# A nanobody against an EF-Tu/EF1A C-terminal domain

The starting design is a 112-residue nanobody (VHH). Its target is a translation elongation factor EFTu/EF1A C-terminal domain-containing protein from Gammaproteobacteria. All structures and binding outcomes here are computed, not measured, and numbering runs sequentially along each chain.

Target: MDLVITFTSPSDGGREHLPDLLGGQYRPHVVDGRPRDEYLGVQFVGCSVTPDFNVEIPVTVRLPYKGVDYSAPKVGARFIIKEGGKTVGGGRVAKL

Starting design: EVQLVESGGGLVQAGGSLRLSCVASGIIIKNYALAWYRQPPGNERDWVATIIGSKIDYADSVKGRFTVSRDNAKNTLYLQMNSLEPEDTATYYCWDFENRIWGQGTLVTVSS

Co-folded model of the target and the binder:
Amino acid sequence: MDLVITFTSPSDGGREHLPDLLGGQYRPHVVDGRPRDEYLGVQFVGCSVTPDFNVEIPVTVRLPYKGVDYSAPKVGARFIIKEGGKTVGGGRVAKL
Amino acid sequence: EVQLVESGGGLVQAGGSLRLSCVASGIIIKNYALAWYRQPPGNERDWVATIIGSKIDYADSVKGRFTVSRDNAKNTLYLQMNSLEPEDTATYYCWDFENRIWGQGTLVTVSS
């Protein structure tokens, strides 16, 4: 699944440093507009640009968790990115 | 209990302007990821703009015409709509990503 994301800067309450988007170790949750409180765990595996705060970053994610309902995301769907209770950014679904 | 209440909709001629308000209760809007959506008659809800911290993103169809702002003292999110077109006719909704709460919407009708 391809996303376009933006990381919130430290001054806006986001991360102090950008995560590694390539190594498969960054596994935050995305929260979309679905009516239930479901956090979707995603695994970041690809990025074609140099990431920075407050800029759009094209990324590739995997949906690694069995038993999770990933059927709700649609192209153009908007979401926030959460690490536990902390909002660290947002984005949209670019390609399923 | 979190509530979002939109207001400021109405009938306006093409080329006109409106400012929509979204008054929040139960949250402090400066700390929350919020958005404006709109639903044209007979269509799905479309994304208009998102505000997260100080970063504001707009749909291409509204860039340069619409401006989002926050008044933290009034706990209110605004949508300033300029150079309105008939295609902007819709019910406009405020959205809270974190609590997954919609407002009830405010109708904007743009006549040609």

The binder sits across several strands and their neighboring loops. In CDR3, F97 lies against target R78, F79 and I80, while E98 pairs with target K82, and W95 and R100 meet the loop from D32 to E38. In CDR2, S54 hydrogen-bonds to target D12, K55 rests on T6 and N54, and D57 sits near the like-charged E56. Framework W47 leans on target R78.

## Round 1: F to L at position 97

Set against the starting design, this variant is predicted to bind far more weakly. F97 covers target R78, F79 and I80, whereas the leucine version cannot be placed reliably. A flat ring may be needed to fill this patch.

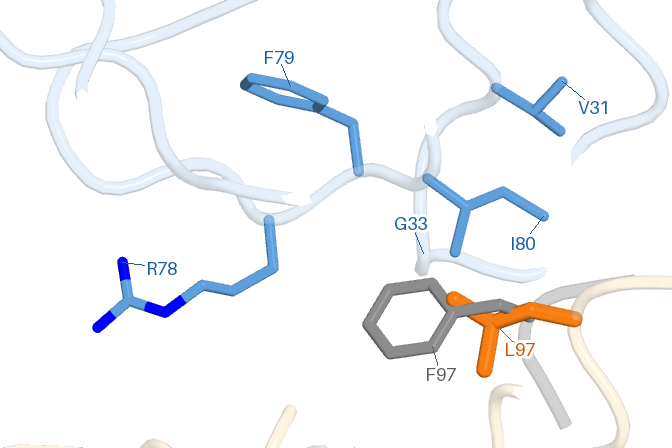
F to L at position 97 near target R78, F79 and I80, with the old side chain gray, the new one orange and target residues blue. Throughout, dashed lines are the polar contacts of just the one model drawn; the description keeps to bonds found in a majority of the models.

## Round 2: W to L at position 95, R to H at position 100

With both CDR3 swaps, predicted binding is essentially unchanged, so neither is kept. L95 touches target G33 as the tryptophan does. H100 trades arginine's hydrogen bonds to the backbone of target D32, R36 and E38 for contact with V31. Those bonds seem dispensable, though the two swaps could offset each other.

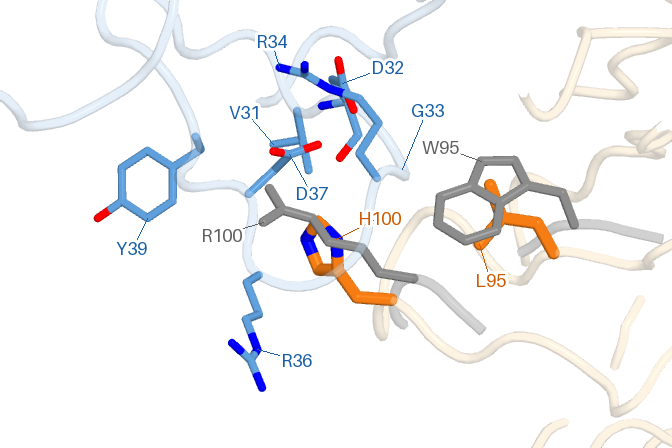
W to L at position 95 and R to H at position 100, with target V31, G33 and R36.

## Round 3: A to S at position 33, K to W at position 55

The binder with these swaps is predicted to outbind the running best, and both carry forward. S33 in CDR1 sits closer to target I80. In CDR2, position 55 exchanges target N54 for T8 while keeping T6, and a broad ring plausibly suits these threonines' methyl groups. Binder I52 also reaches target T8 and G89, and D57 pairs with R78. This round alone cannot apportion the credit.

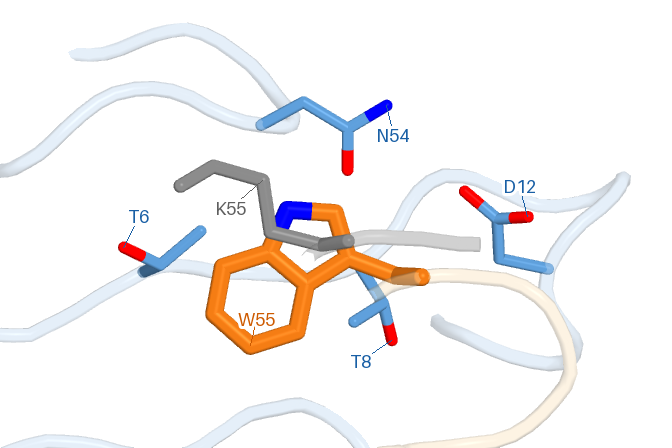
K to W at position 55, with target T6, T8 and N54.

## Round 4: S to E at position 33, E to D at position 98, R to K at position 100

Against the running best, this variant's modelled binding is inferior. E33 gains a hydrogen bond to target T87, while the shorter D98 loses its own but stays paired with K82. K100 gives up arginine's salt bridge to target D37 and bonds to the R34 backbone. Any of the three could be responsible.

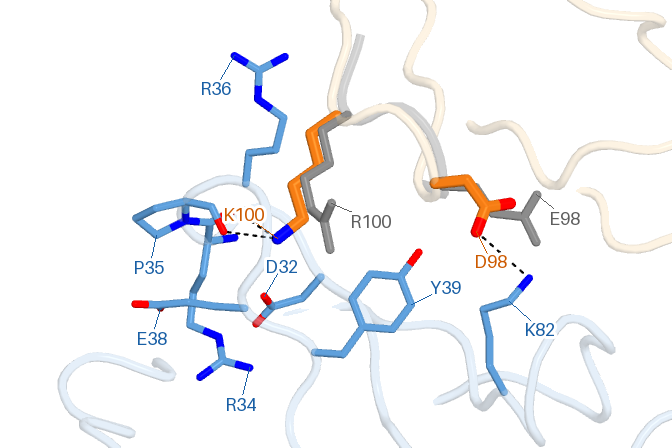
E to D at position 98 and R to K at position 100, with target R34, R36 and K82.

## Round 5: W to K at position 55

Restoring lysine brings a predicted decline. K55 forms a salt bridge with target E56 but leaves T8, and binder S33 and I52 lose contacts too. Since serine stays at position 33, this isolates the tryptophan's value: its coverage appears to be worth more than an ion pair.

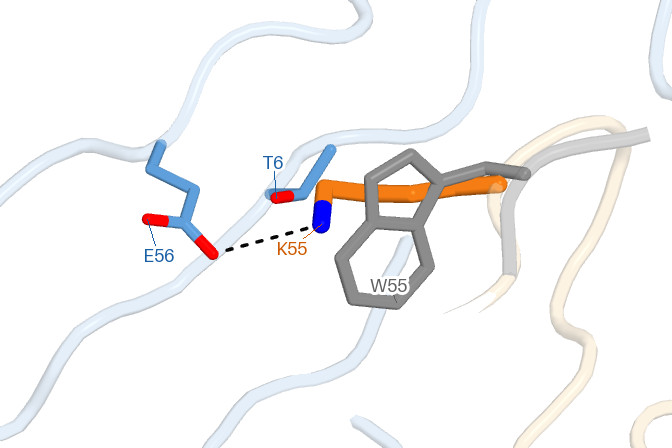
W to K at position 55 near target T6 and E56, with the old binder laid onto the new pose.

## Round 6: R to A at position 100

The alanine binder is expected to outbind the running best and replaces it. R100's salt bridge to target D37 and hydrogen bond to the E38 backbone give way to simple contact with G33, and binder F97 regains target R78. A long, flexible, charged side chain may cost more to immobilize and desolvate than its bonds repay.

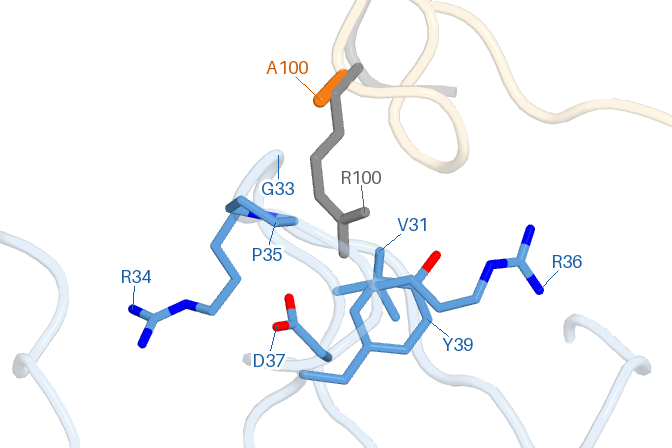
R to A at position 100, with target G33, D37 and Y39.

## Round 7: G to N at position 53

This CDR2 variant is indistinguishable from the running best in predicted binding and is not kept. Glycine only grazes target D12, while asparagine rests against it and hydrogen-bonds to its backbone. The new bond may merely replace one to water.

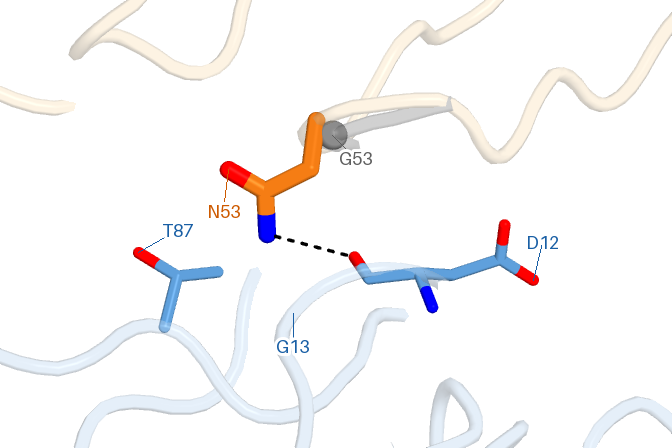
G to N at position 53, with target D12 and G13.

## Round 8: E to R at position 98

The charge reversal gives a steep decline in computed binding. E98 lies along target I80 and forms a salt bridge with K82. Arginine loses both interactions and puts a positive charge beside that lysine, so repulsion probably adds to the loss.

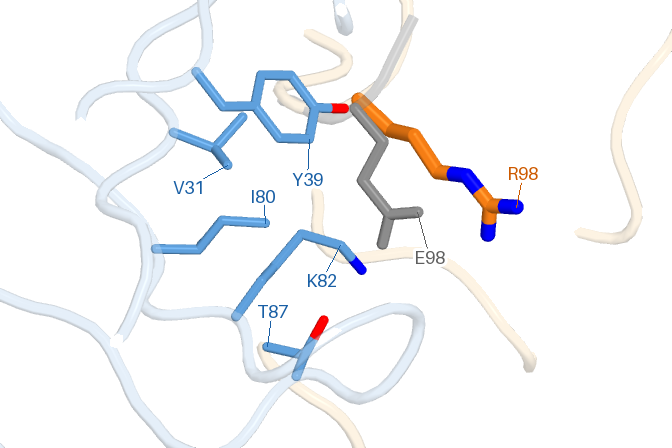
E to R at position 98, with target I80 and K82.

## Round 9: S to T at position 54

The threonine binder matches the running best in the prediction, and serine stays. Either residue hydrogen-bonds to target D12, and the extra methyl group finds no new partner.

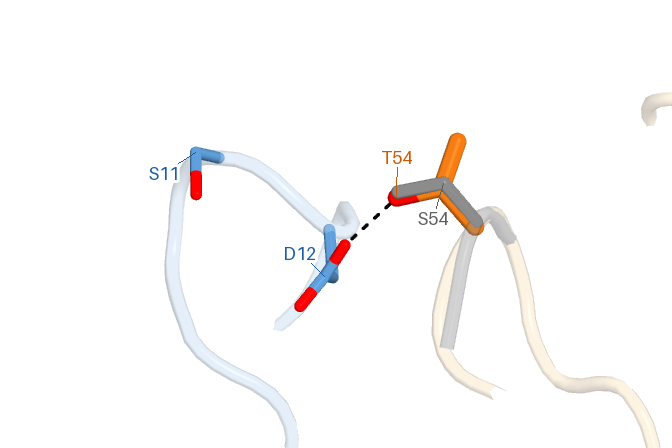
S to T at position 54, with target S11 and D12.

## Round 10: F to I at position 97

Compared with the running best, this variant is predicted to bind less well. I97 keeps target F79 and I80 and reaches V31 and D32, but leaves R78, while binder A100 loses target G33. As with leucine, a branched aliphatic side chain seems a poor substitute for the ring.

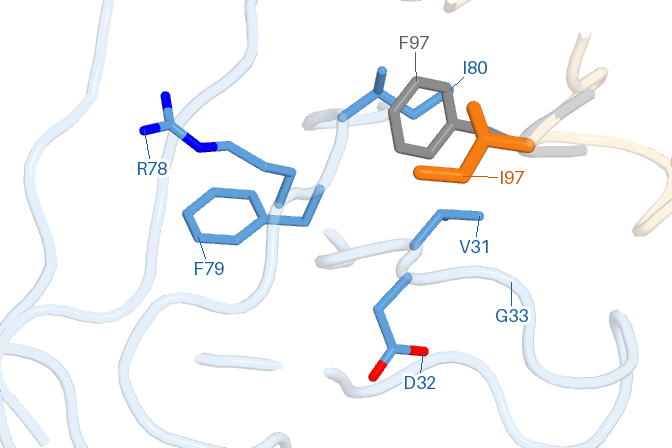
F to I at position 97, with target V31, R78, F79 and I80.

## Round 11: F to Y at position 97

Tyrosine makes no appreciable change to modelled binding, and phenylalanine stays. Both cover target R78, F79 and I80, which supports the idea that the ring is what matters here.

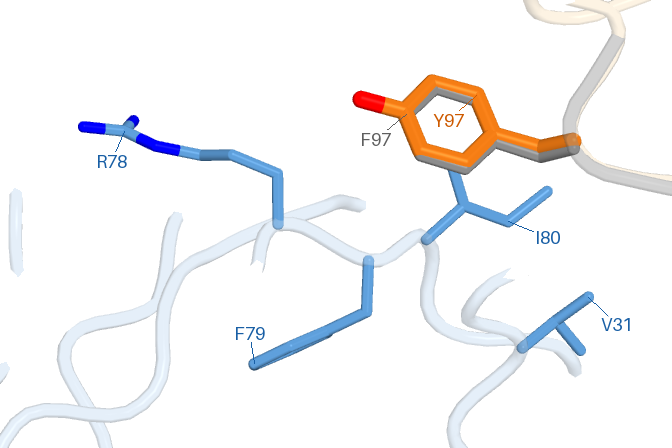
F to Y at position 97, with target R78, F79 and I80.

## Round 12: S to W at position 33, I to N at position 52

This binder is predicted to underperform the running best by a wide margin. W33 spreads from target I80 to T87, G89 and G90. N52 hydrogen-bonds to target T8 but gives up isoleucine's nonpolar contact with T8, I80 and G89, and binder W55 also leaves T8. Crowding by tryptophan, the loss of isoleucine, or both could be the cause.

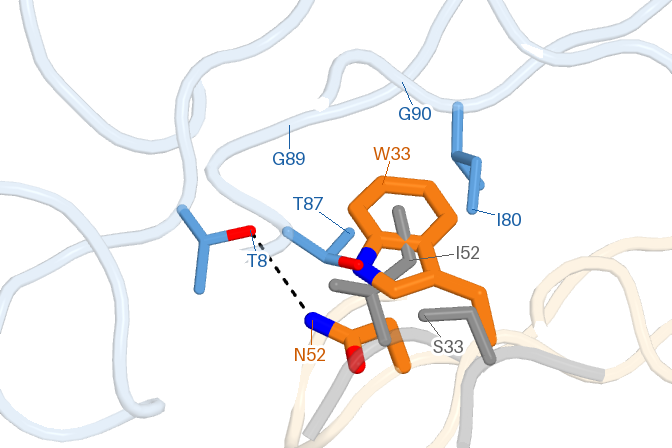
S to W at position 33 and I to N at position 52, with target T8, I80 and G89.

## Round 13: W to L at position 95

Set against the running best, this variant has superior predicted binding and takes over. Leucine only skims target G33, yet binder I52 gains target T87, A100 gains R34, and F97 exchanges R78 for D32. Less bulk may let the binder settle differently. The same swap brings no gain alongside H100 in round 2, so context seems to matter.

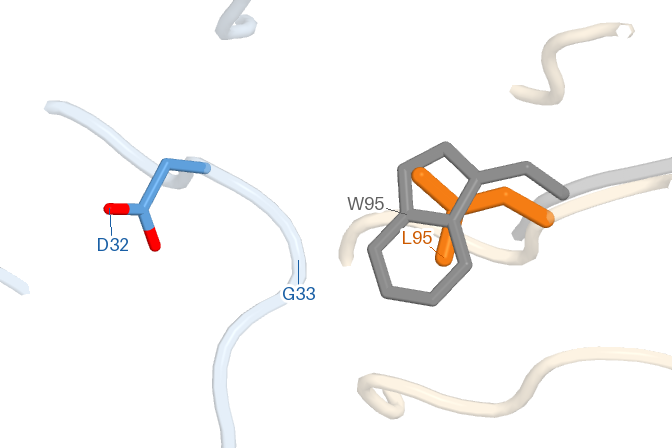
W to L at position 95, with target D32 and G33.

## Round 14: L to N at position 95, E to M at position 98

The computed outcome is a sharp decline. Leucine has little target contact to lose, but E98 engages target Y39, I80 and K82, and the variant has no dependable placement. Removing the acid is a plausible cause given round 8, although polar N95 may contribute.

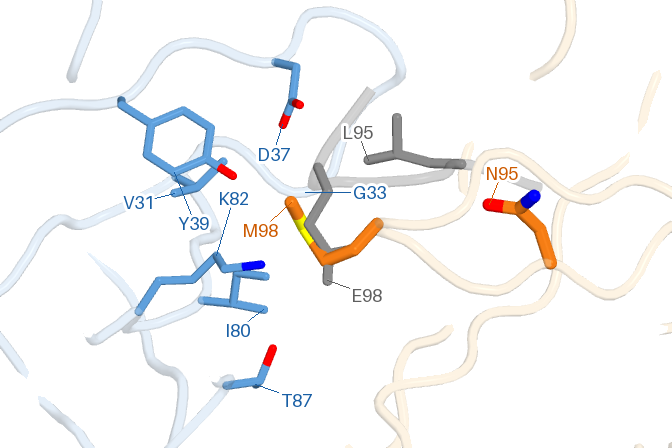
L to N at position 95 and E to M at position 98, with target G33, Y39 and K82.

## Round 15: Y to D at position 32, G to N at position 53, S to G at position 54

This binder is predicted to outbind the running best, and all three swaps are kept. N53 bonds to the backbone of target D12, while G54 gives up serine's hydrogen bond to that residue. Binder position 32, in CDR1, makes no consistent contact before or after. N53 alone is neutral in round 7, and the contacts do not explain the gain.

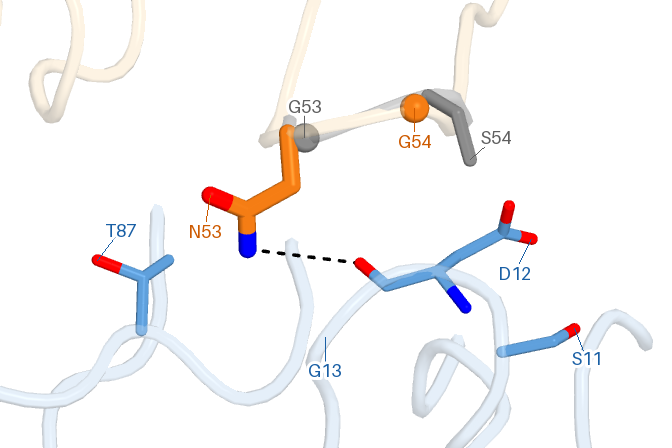
G to N at position 53 and S to G at position 54, with target D12 and G13.

## Round 16: G to N at position 54, W to Q at position 55, F to Y at position 97

Against the running best, this variant's modelled binding is far inferior. Binder N54 moves against target D12, and Q55 replaces tryptophan's coverage of T6, T8 and D12 with a hydrogen bond to T8. Y97 keeps target D32 and I80 but loses V31 and F79. Rounds 5 and 11 point toward the missing tryptophan, without isolating it here.

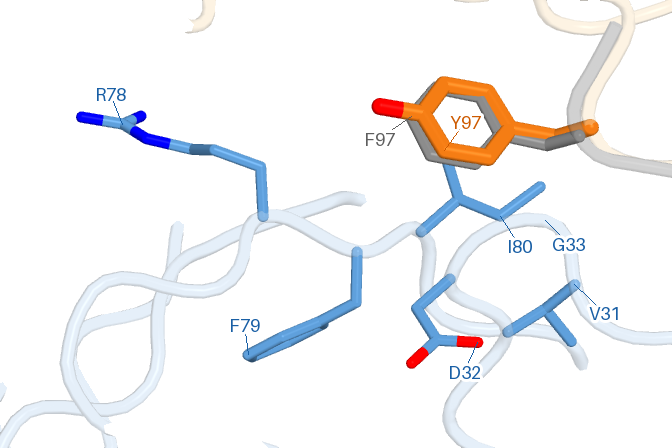
F to Y at position 97, with target V31, D32, F79 and I80.

## Round 17: W to L at position 55

Leucine produces a large predicted decline. It keeps target T8 but loses T6 and D12, and binder N53 shifts from D12 to T8 and T87. Hydrophobicity alone seems insufficient without the ring's breadth.

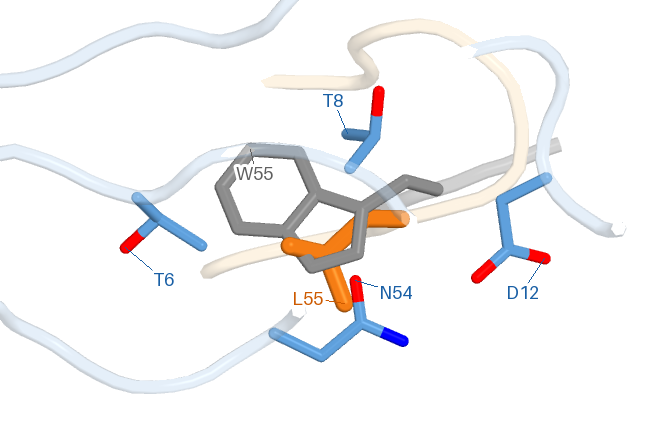
W to L at position 55, with target T6, T8 and D12.

## The final design

The overall best comes from round 15 and carries D32, S33, N53, G54, W55, L95 and A100. Its interface is confidently modelled, and it is predicted to bind far better than the start.

Final design: EVQLVESGGGLVQAGGSLRLSCVASGIIIKNDSLAWYRQPPGNERDWVATIINGWIDYADSVKGRFTVSRDNAKNTLYLQMNSLEPEDTATYYCLDFENAIWGQGTLVTVSS

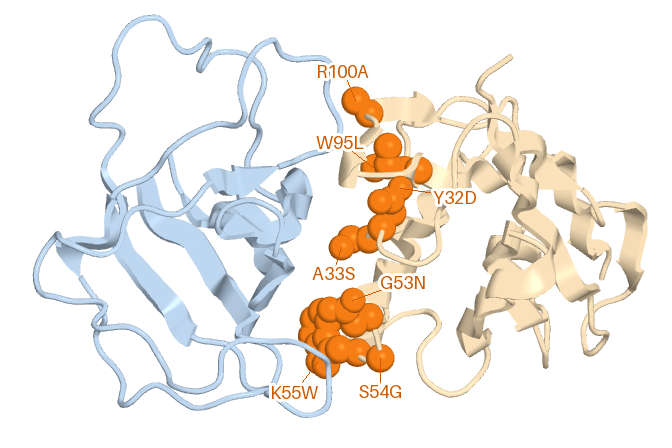
The whole final complex, with the target pale blue, the binder pale orange and side chains that differ from the start as orange spheres.

## What this target wants

The predictions favor three anchors on the binder: tryptophan at 55 across target T6 and T8, an aromatic ring at 97 against F79 and I80, and glutamate at 98 paired with K82. Small S33 and nonpolar I52 support them at target I80, though their separate contributions are unresolved. Binder W47 and D57 meet target R78 but are untested.

Beside target G33, the models prefer less bulk, with alanine at 100 and leucine at 95. Near target D12 they favor N53 and G54, in combination with binder D32. They disfavor lysine or leucine at 55, branched aliphatic residues at 97 and a positive charge at 98. Outside the K82 pairing, an extra salt bridge or hydrogen bond is no reliable guide to better predicted binding.